Mutating an antibody Fv against a periplasmic or secreted lipoprotein

The surface this antibody covered was made of two helical stretches of the target, one near each end of its chain, and the loops beside them, a patch that mixed leucines with charged side chains. The target was a periplasmic or secreted lipoprotein, possibly just one domain of it. All structures and binding outcomes here came from computation, and none was measured.

Target sequence: MTKVPTLPYTKIVRALQRDGWTIVRQTGSHIRLQKHIGTEVLKLIVPAHRPVKRSTLAHILEQARLSPDRFLELL

Starting Fv: VH: QVQLVQSGSELKKPGASVKVSCKASGYTFTDHKINWVRQAPGQGLEWMGWINTDLGITTYAQGFTGRFVFSLDTSVSTAYLQISSLKAEDTAVYYCAREKKIRGPGGQYYSVLDVWGQGTTVTVSS VL: DIQMTQSPSTLSASVGDRVTITCRASQSIYDLLAWYQQKPGKAPKLLIYKATSLQSGVPSRFSGSGSGTEFTLTISSLQPDDFATYYCQQYDESPYTFGQGTKLEIK

Co-folded model of the target and the binder:
Amino acid sequence: MTKVPTLPYTKIVRALQRDGWTIVRQTGSHIRLQKHIGTEVLKLIVPAHRPVKRSTLAHILEQARLSPDRFLELL
Amino acid sequence: QVQLVQSGSELKKPGASVKVSCKASGYTFTDHKINWVRQAPGQGLEWMGWINTDLGITTYAQGFTGRFVFSLDTSVSTAYLQISSLKAEDTAVYYCAREKKIRGPGGQYYSVLDVWGQGTTVTVSS
Amino acid sequence: DIQMTQSPSTLSASVGDRVTITCRASQSIYDLLAWYQQKPGKAPKLLIYKATSLQSGVPSRFSGSGSGTEFTLTISSLQPDDFATYYCQQYDESPYTFGQGTKLEIK
């Protein structure tokens, strides 16, 4: 099982963008992203904190349908 | 202009250690992962893993999770491969190679190896 | 692990010939395949990525085709500089495995 590190939100957002997510809005403490998969639109919120807790990152990756291994490749 | 230059050939006895260096120039070292690839004499290429040059995070292929250690010195734009407890079967040419990110369908990114070092021959013999 | 199988293992050809090298994946890798050229005593050189995209500086006589599980590297008119060993590599999922290589020799 691959562990995800503690990371600044900017690294997380960049990896998500490299997975095809687009920033649609930032409201100070939150960054909203979307990803289109065919006709489906996935939505995600990343807290704009330094650093993002490992448990929060794990939850974000689950919502993103992104494996920890793939996420580390995109960093 | 983009270049990876590796340290010279090594002749070692079983049980010794070796540290191969891979110095990058012509680009921002921390923007690209460094991969390591092994080629035993007369054999094909074998992917060993990568190191994230920004974060220091490593991934090793299954056969390389023990005696093989990737490391960095970002102050001199250099990646290292250290092999401990050398065995005759470690005799090979070891390459470092730079990741190039390729944008795929749906905006997803993938990686190929666009720039390679010249290789370092490690020979392990009694 | 995704197995990559090249054929043939060795190919003999003459300057001017059209040659074809095949790479087969044990599962679909979509178009996530690269081709490399390696001359004796030298490092591999990237030729093609995304199955069909030519790397900068690579002569147009090189082309790639295929998707899914079956891929082909074609050299339309062999030059003396093309005698080398060729490797495919999948980069769909770790470990990023190479084919065993195809040695292209002068006939």
């Amino acid at each position: 099982m691959t562990k995800v590190p503690t990371l600044p939100y900017t690294k997380i957002v960049r990896a998500l963008q490299r997975d095809g997510w687009t920033i649609v809005r930032q409201t100070g403490s939150h960054i909203r992203l979307q990803k289109h998969i065919g006709t489906e639109v996935l939505k995600l919120i990343v807290p704009a904190h330094r650093p993002v807790k490992r448990s929060t990152l794990a939850h974000i990756l689950e919502q993103a349908r992104l494996s920890p291994d793939r996420f580390l490749e995109l960093l | 202009q983009v270049q990876l230059v590796q340290s010279g050939s090594e002749l070692k006895k079983p049980g010794a250690s070796v540290k191969v260096s891979c110095k990058a120039s012509g680009y921002t070292f921390t923007d690209h992962k460094i991969n390591w690839v092994r080629q035993a004499p007369g054999q094909g290429l074998e992917w060993m893993g990568w190191i994230n040059t920004d974060l220091g995070i490593t991934t090793y292929a299954q056969g390389f999770t023990g005696r093989f250690v990737f490391s960095l010195d970002t102050s001199v734009s250099t990646a290292y491969l250290q092999i401990s407890s050398l065995k005759a079967e470690d005799t090979a040419v070891y390459y470092c190679a730079r990741e190039k990110k390729i944008r795929g369908p749906g905006g997803q990114y993938y990686s190929v190896l666009d720039v390679w070092g010249q290789g370092t021959t490690v020979t392990v013999s009694s | 692990d995704i197995q990559m199988t090249q054929s043939p293992s060795t190919l003999s050809a003459s300057v001017g010939d059209r040659v074809t090298i095949t790479c087969r994946a044990s599962q679909s890798i979509y178009d996530l395949l690269a081709w490399y050229q390696q001359k004796p005593g030298k490092a591999p050189k990237l030729l093609i990525y995304k199955a069909t995209s030519l790397q900068s500086g690579v002569p147009s006589r090189f082309s790639g085709s295929g998707s899914g599980t079956e891929f082909t590297l074609t050299i339309s008119s062999l030059q003396p500089d093309d005698f080398a060993t060729y490797y495919c590599q999948q980069y769909d999922e770790s470990p990023y495995t190479f084919g065993q290589g195809t040695k292209l020799e002068i006939k």

HC and LC mark the antibody's heavy and light chains, numbered sequentially along each chain rather than by an antibody scheme. Each round made one mutation in the current lead, the best design so far, and was judged against it.

1. HC Lys33 to Gly, in CDR-H1, was predicted to weaken binding greatly. The lysine had packed against target Glu73 and hydrogen-bonded to the backbone of Glu73 and Leu75, at the very end of the target chain. With glycine, the complex could not be modelled reliably. An amine on a long arm suits exposed backbone oxygens, and removing it probably cost an anchor.

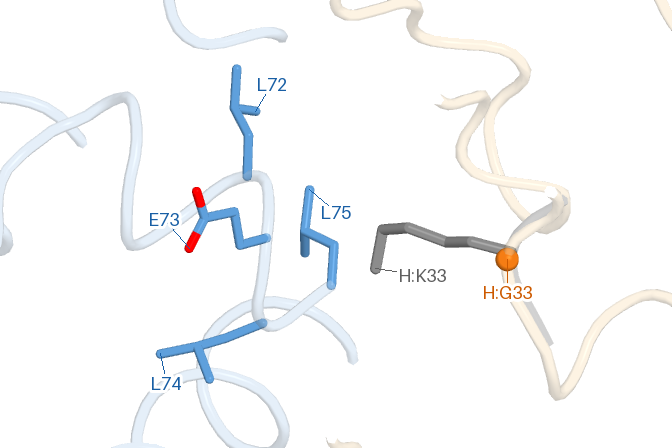
HC Lys33 to Gly, overlaid on the earlier design's pose near target Glu73 and Leu75, with the old side chain gray, the new residue orange and the target blue. Dashes in these pictures mark polar contacts in a single prediction; the description keeps to bonds found in a majority of the models.

2. With HC Tyr109 to Leu installed in CDR-H3, the Fv was expected to be a far inferior binder. The tyrosine had lain against target Arg18, while its backbone hydrogen-bonded to the Arg18 backbone and to target Arg70. The variant gave no trustworthy pose, leaving open which of these interactions had suffered.

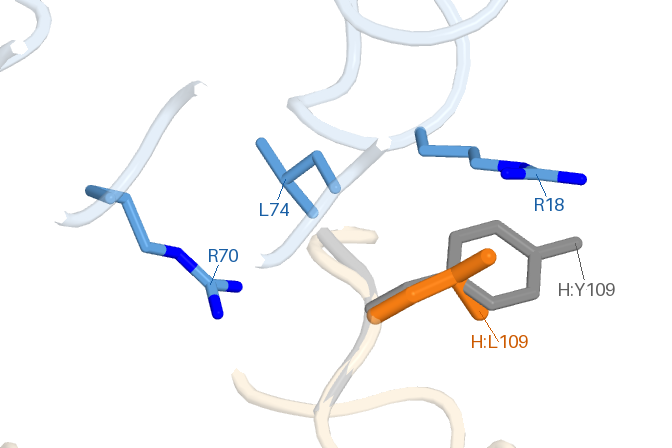
HC Tyr109 to Leu beside target Arg18, Arg70 and Leu74.

3. The Fv bearing HC Lys100 to Arg, in CDR-H3, was predicted to hold the target better, and it became the current lead. Neither side chain made lasting contact with the target, so the interface did not explain the gain. An effect on the loop's own conformation was possible but not shown.

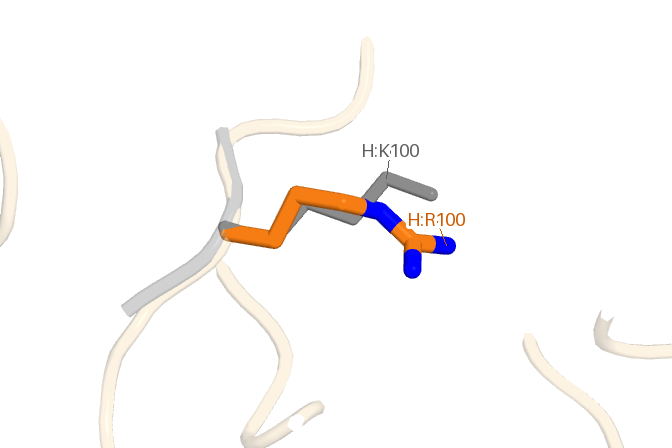
HC Lys100 to Arg, with no target residue close enough to draw.

4. For HC Tyr109 to Leu, now on the Arg100 background, the model expected binding to fall steeply. This time there was a pose to inspect. Leucine kept the backbone hydrogen bonds to target Arg18 and Arg70 and still packed on Arg18, and HC Gln108 even gained a hydrogen bond to target Asp19. The contacts alone therefore did not account for the loss. My inference is that a flat aromatic face complements the arginine better than a branched aliphatic group does.

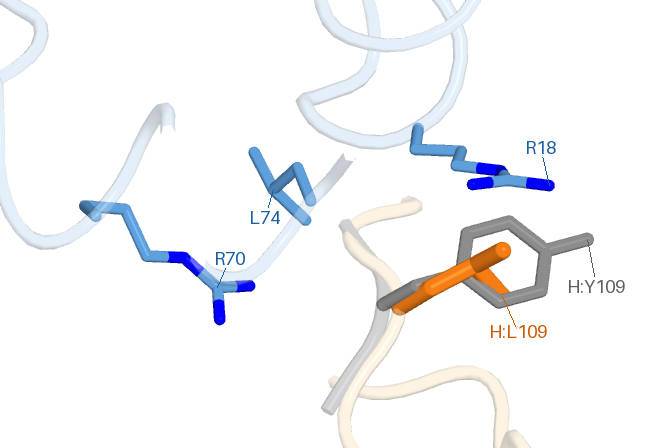
HC Tyr109 to Leu on the Arg100 background, near target Arg18, Arg70 and Leu74.

5. When CDR-H2 took on HC Leu55 to Tyr, predicted engagement was severely impaired. The leucine had rested against target Lys11 and Leu75, and no convincing arrangement of the complex emerged with tyrosine. A long, rigid ring with a polar tip may have been too much for a spot that leucine had filled.

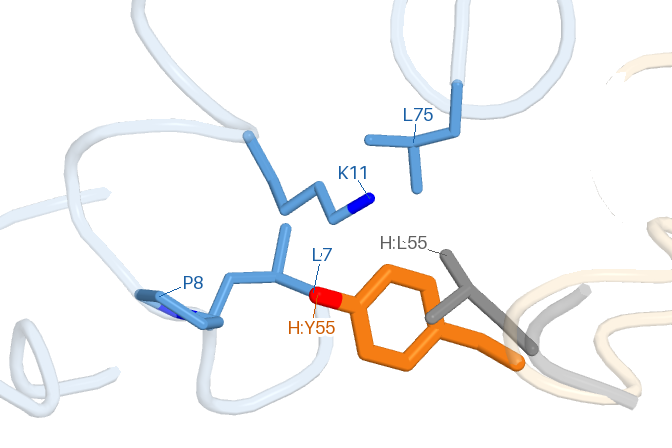
HC Leu55 to Tyr among target Leu7, Pro8, Lys11 and Leu75.

6. The HC Ile57 to Leu form, also in CDR-H2, performed on a par with the current lead in the predictions and was not kept. Both isomers only grazed target Pro5, Leu72 and Leu75. With so light a contact, moving the branch point apparently mattered little.

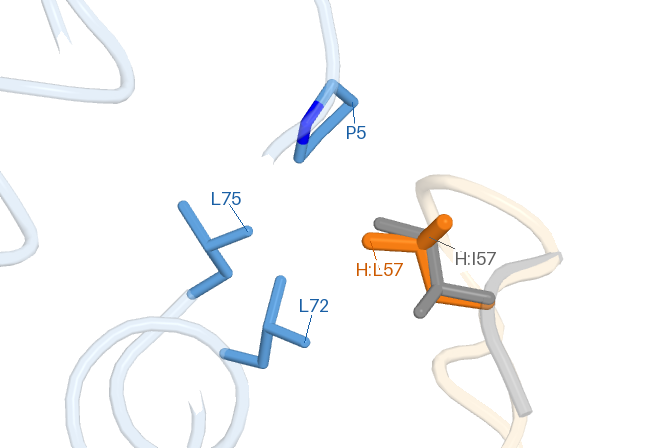
HC Ile57 to Leu near target Pro5, Leu72 and Leu75.

7. HC Tyr110 to Val, in CDR-H3, weakened the computed binding. The tyrosine had packed against target Arg70, which valine scarcely reached. A broad ring can cover much of an arginine side chain, and losing that coverage was the likely cost.

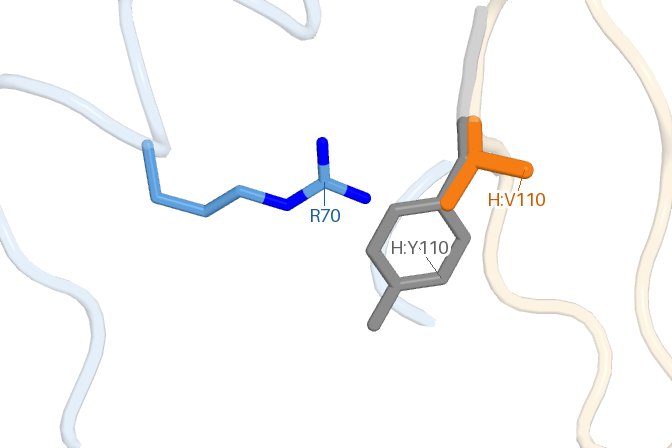
HC Tyr110 to Val next to target Arg70.

8. With HC Thr53 to Pro in CDR-H2, the Fv was predicted to be about an equivalent binder, and threonine stayed. Neither residue engaged the target consistently. The loop seemed to tolerate proline's backbone restraint without profiting from it.

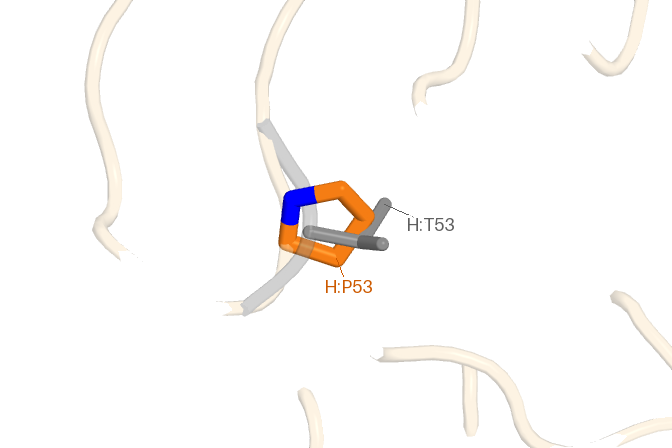
HC Thr53 to Pro, with no target residue within drawing range.

9. The Fv bearing HC Tyr109 to Arg was modelled as binding far worse than the current lead. The backbone hydrogen bonds and the packing on target Arg18 survived, but the new side chain set a positive charge beside that arginine, and HC Lys101 lost its own contact with it. Repulsion may have contributed. Since uncharged leucine had also fared badly, however, the simpler reading was that both lacked the tyrosine ring.

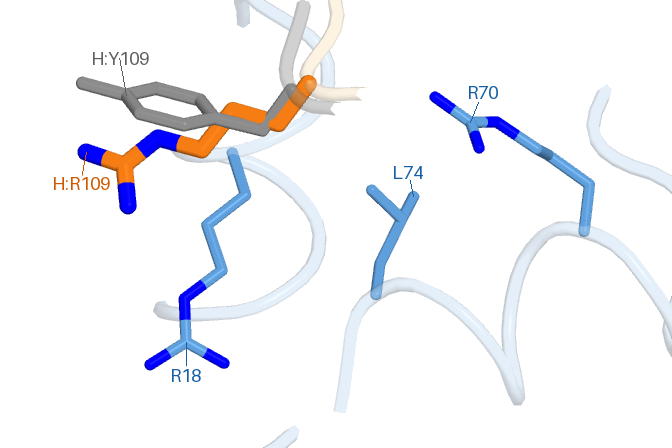
HC Tyr109 to Arg beside target Arg18, Arg70 and Leu74.

10. For HC Lys101 to Phe, in CDR-H3, the model expected binding to rise, and this variant became the current lead. The lysine had packed against target Arg18, bringing like charges together. Phenylalanine kept the packing, removed the charge and also reached target Leu74, so it spanned both helical stretches. Relief of repulsion and added hydrophobic contact probably both helped.

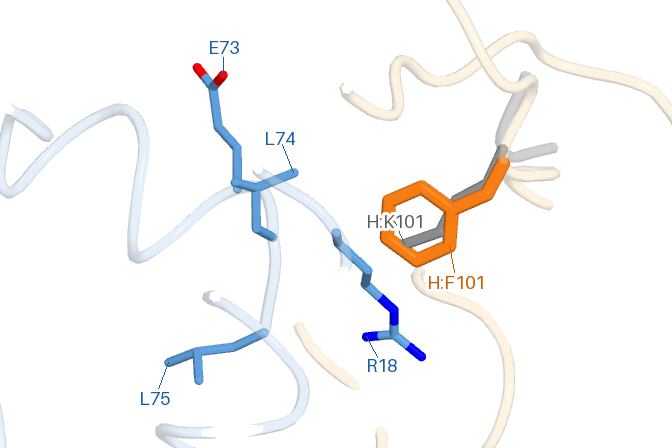
HC Lys101 to Phe with target Arg18, Glu73, Leu74 and Leu75.

11. When the Fv took on HC Lys33 to Tyr, its predicted engagement was badly impaired. No dependable pose remained to replace the one in which lysine bonded to the backbone of target Glu73 and Leu75. A large side chain had now done as poorly as none, which suggested that the position needed lysine's charged, flexible reach more than bulk.

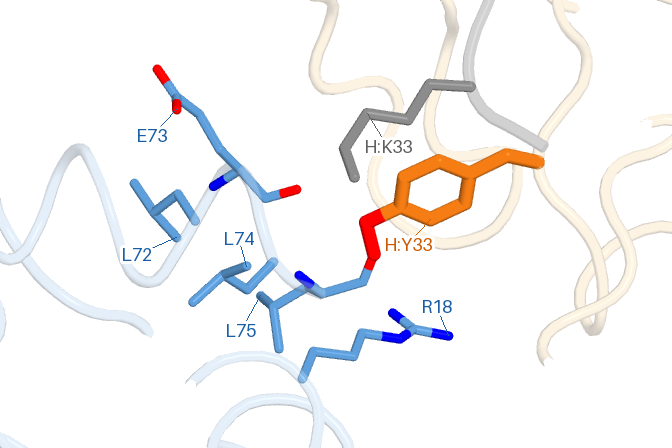
HC Lys33 to Tyr near target Arg18 and the stretch from Leu72 to Leu75.

12. The HC Leu55 to Ala form performed far worse than the current lead in the model. In that lead, leucine nestled against target Leu7, Lys11 and Leu75, whereas the alanine variant could not be placed with any certainty. A methyl group was presumably too short to span those residues. Together with the tyrosine result, this pointed to a hydrophobic site that was particular about size and shape.

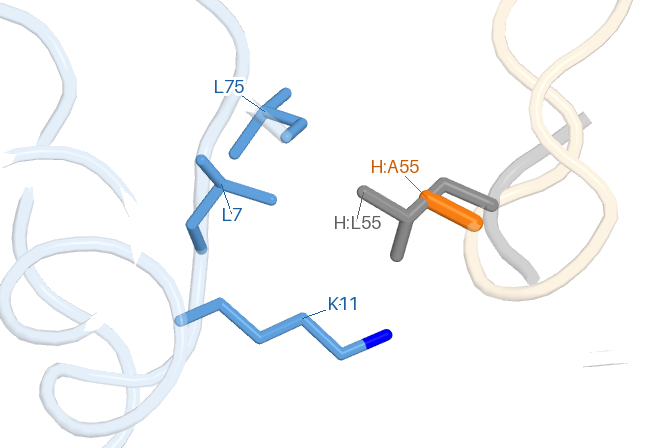
HC Leu55 to Ala among target Leu7, Lys11 and Leu75.

13. HC Trp50 to His, in CDR-H2, left predicted binding about as it was and was not adopted. Tryptophan had packed on target Leu72 and Glu73. Histidine gave up that packing for a hydrogen bond to Glu73, and LC Tyr96 picked up packing against the same glutamate. The gains and losses appeared to cancel.

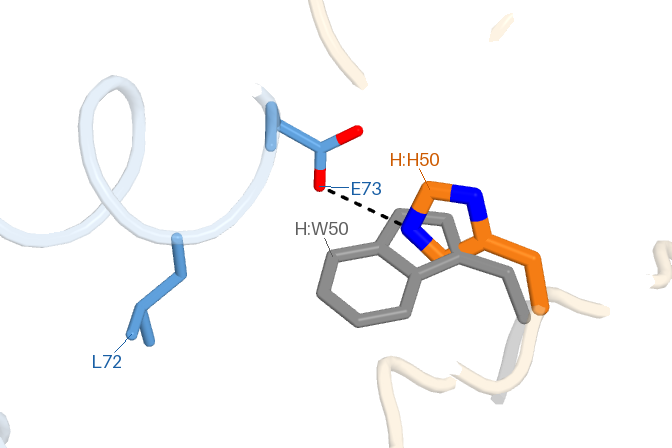
HC Trp50 to His beside target Leu72 and Glu73.

14. With HC Phe101 to Tyr installed, the Fv was expected to be an inferior binder. The tyrosine still packed on target Arg18 and added a hydrogen bond to it, but it no longer packed on Leu74. Over in CDR-H2, HC Leu55 also lost its contacts with target Leu7 and Lys11. Accommodating the hydroxyl may have shifted the pose, and the new bond apparently did not repay the lost packing.

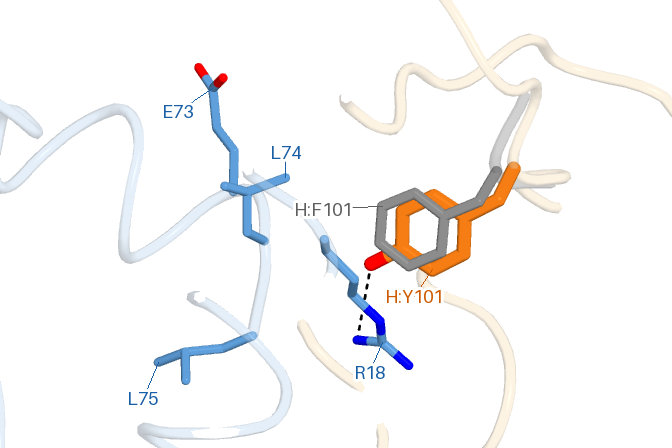
HC Phe101 to Tyr with target Arg18, Glu73, Leu74 and Leu75.

15. The Fv bearing LC Asp92 to Leu, in CDR-L3, was predicted to bind better and became the current lead. The position had no persistent contact with the target before or after, so the contacts offered no explanation. Removing the charge might have acted indirectly, but that was only a guess.

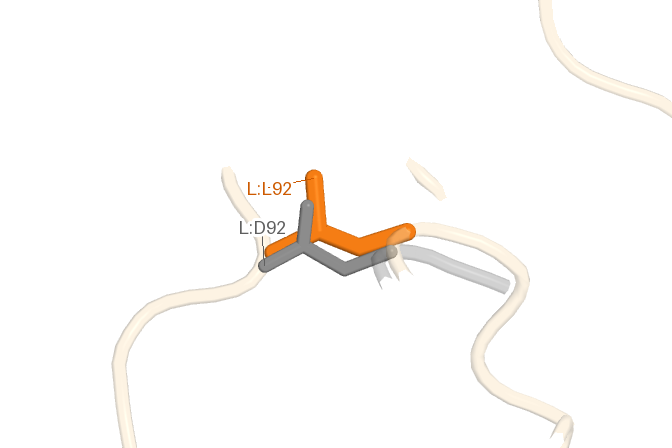
LC Asp92 to Leu, with no target residue near enough to show.

16. For HC Gly107 to Glu, in CDR-H3, the model expected binding to hold roughly steady, and glycine was retained. Glycine had brushed the target from Gln17 to Gly20, while the glutamate formed a backbone-to-backbone hydrogen bond with target Gly20. Its carboxylate found no steady partner, which may be why the change brought no advantage.

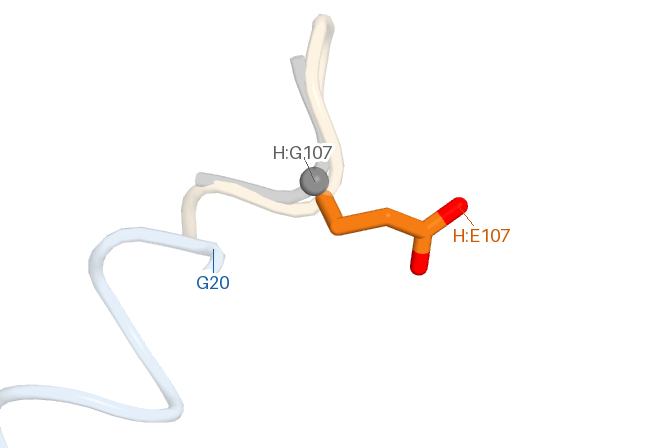
HC Gly107 to Glu next to target Gly20.

The best design overall carried HC Lys100 to Arg, HC Lys101 to Phe and LC Asp92 to Leu. It was predicted to bind far better than the starting Fv, with a confidently modelled interface.

Final Fv: VH: QVQLVQSGSELKKPGASVKVSCKASGYTFTDHKINWVRQAPGQGLEWMGWINTDLGITTYAQGFTGRFVFSLDTSVSTAYLQISSLKAEDTAVYYCARERFIRGPGGQYYSVLDVWGQGTTVTVSS VL: DIQMTQSPSTLSASVGDRVTITCRASQSIYDLLAWYQQKPGKAPKLLIYKATSLQSGVPSRFSGSGSGTEFTLTISSLQPDDFATYYCQQYLESPYTFGQGTKLEIK

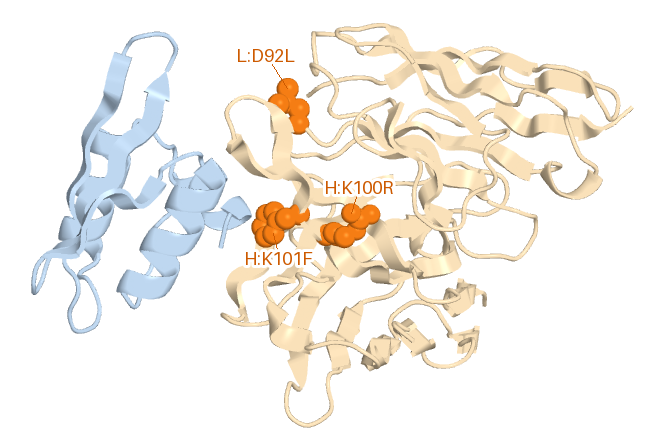
The final complex, with the target pale blue, the Fv pale orange and the side chains that differ from the start as orange spheres.

For this target, the predictions favored a firm grip on the end of its chain: lysine at HC 33 to bond with the backbone of target Glu73 and Leu75, and leucine at HC 55 to fit among target Leu7, Lys11 and Leu75. Around these, HC Asn52 bonded to the target Leu75 backbone, HC Asp54 formed a salt bridge with target Lys11, and LC Tyr96 bonded to target Glu73, although those three were never mutated.

The target's arginines were best met with aromatic rings: tyrosine at HC 109 against Arg18, tyrosine at HC 110 against Arg70, and phenylalanine at HC 101 across Arg18 and Leu74. HC Arg100 and LC Leu92 were also favored, for reasons the interface did not reveal, while HC 50, 53, 57 and 107 each tolerated the one alternative tried. The predictions argued against replacing HC Lys33, shrinking or enlarging HC Leu55, stripping the rings from CDR-H3, placing positive charge beside target Arg18, and giving up hydrophobic packing at HC 101 for a hydrogen bond.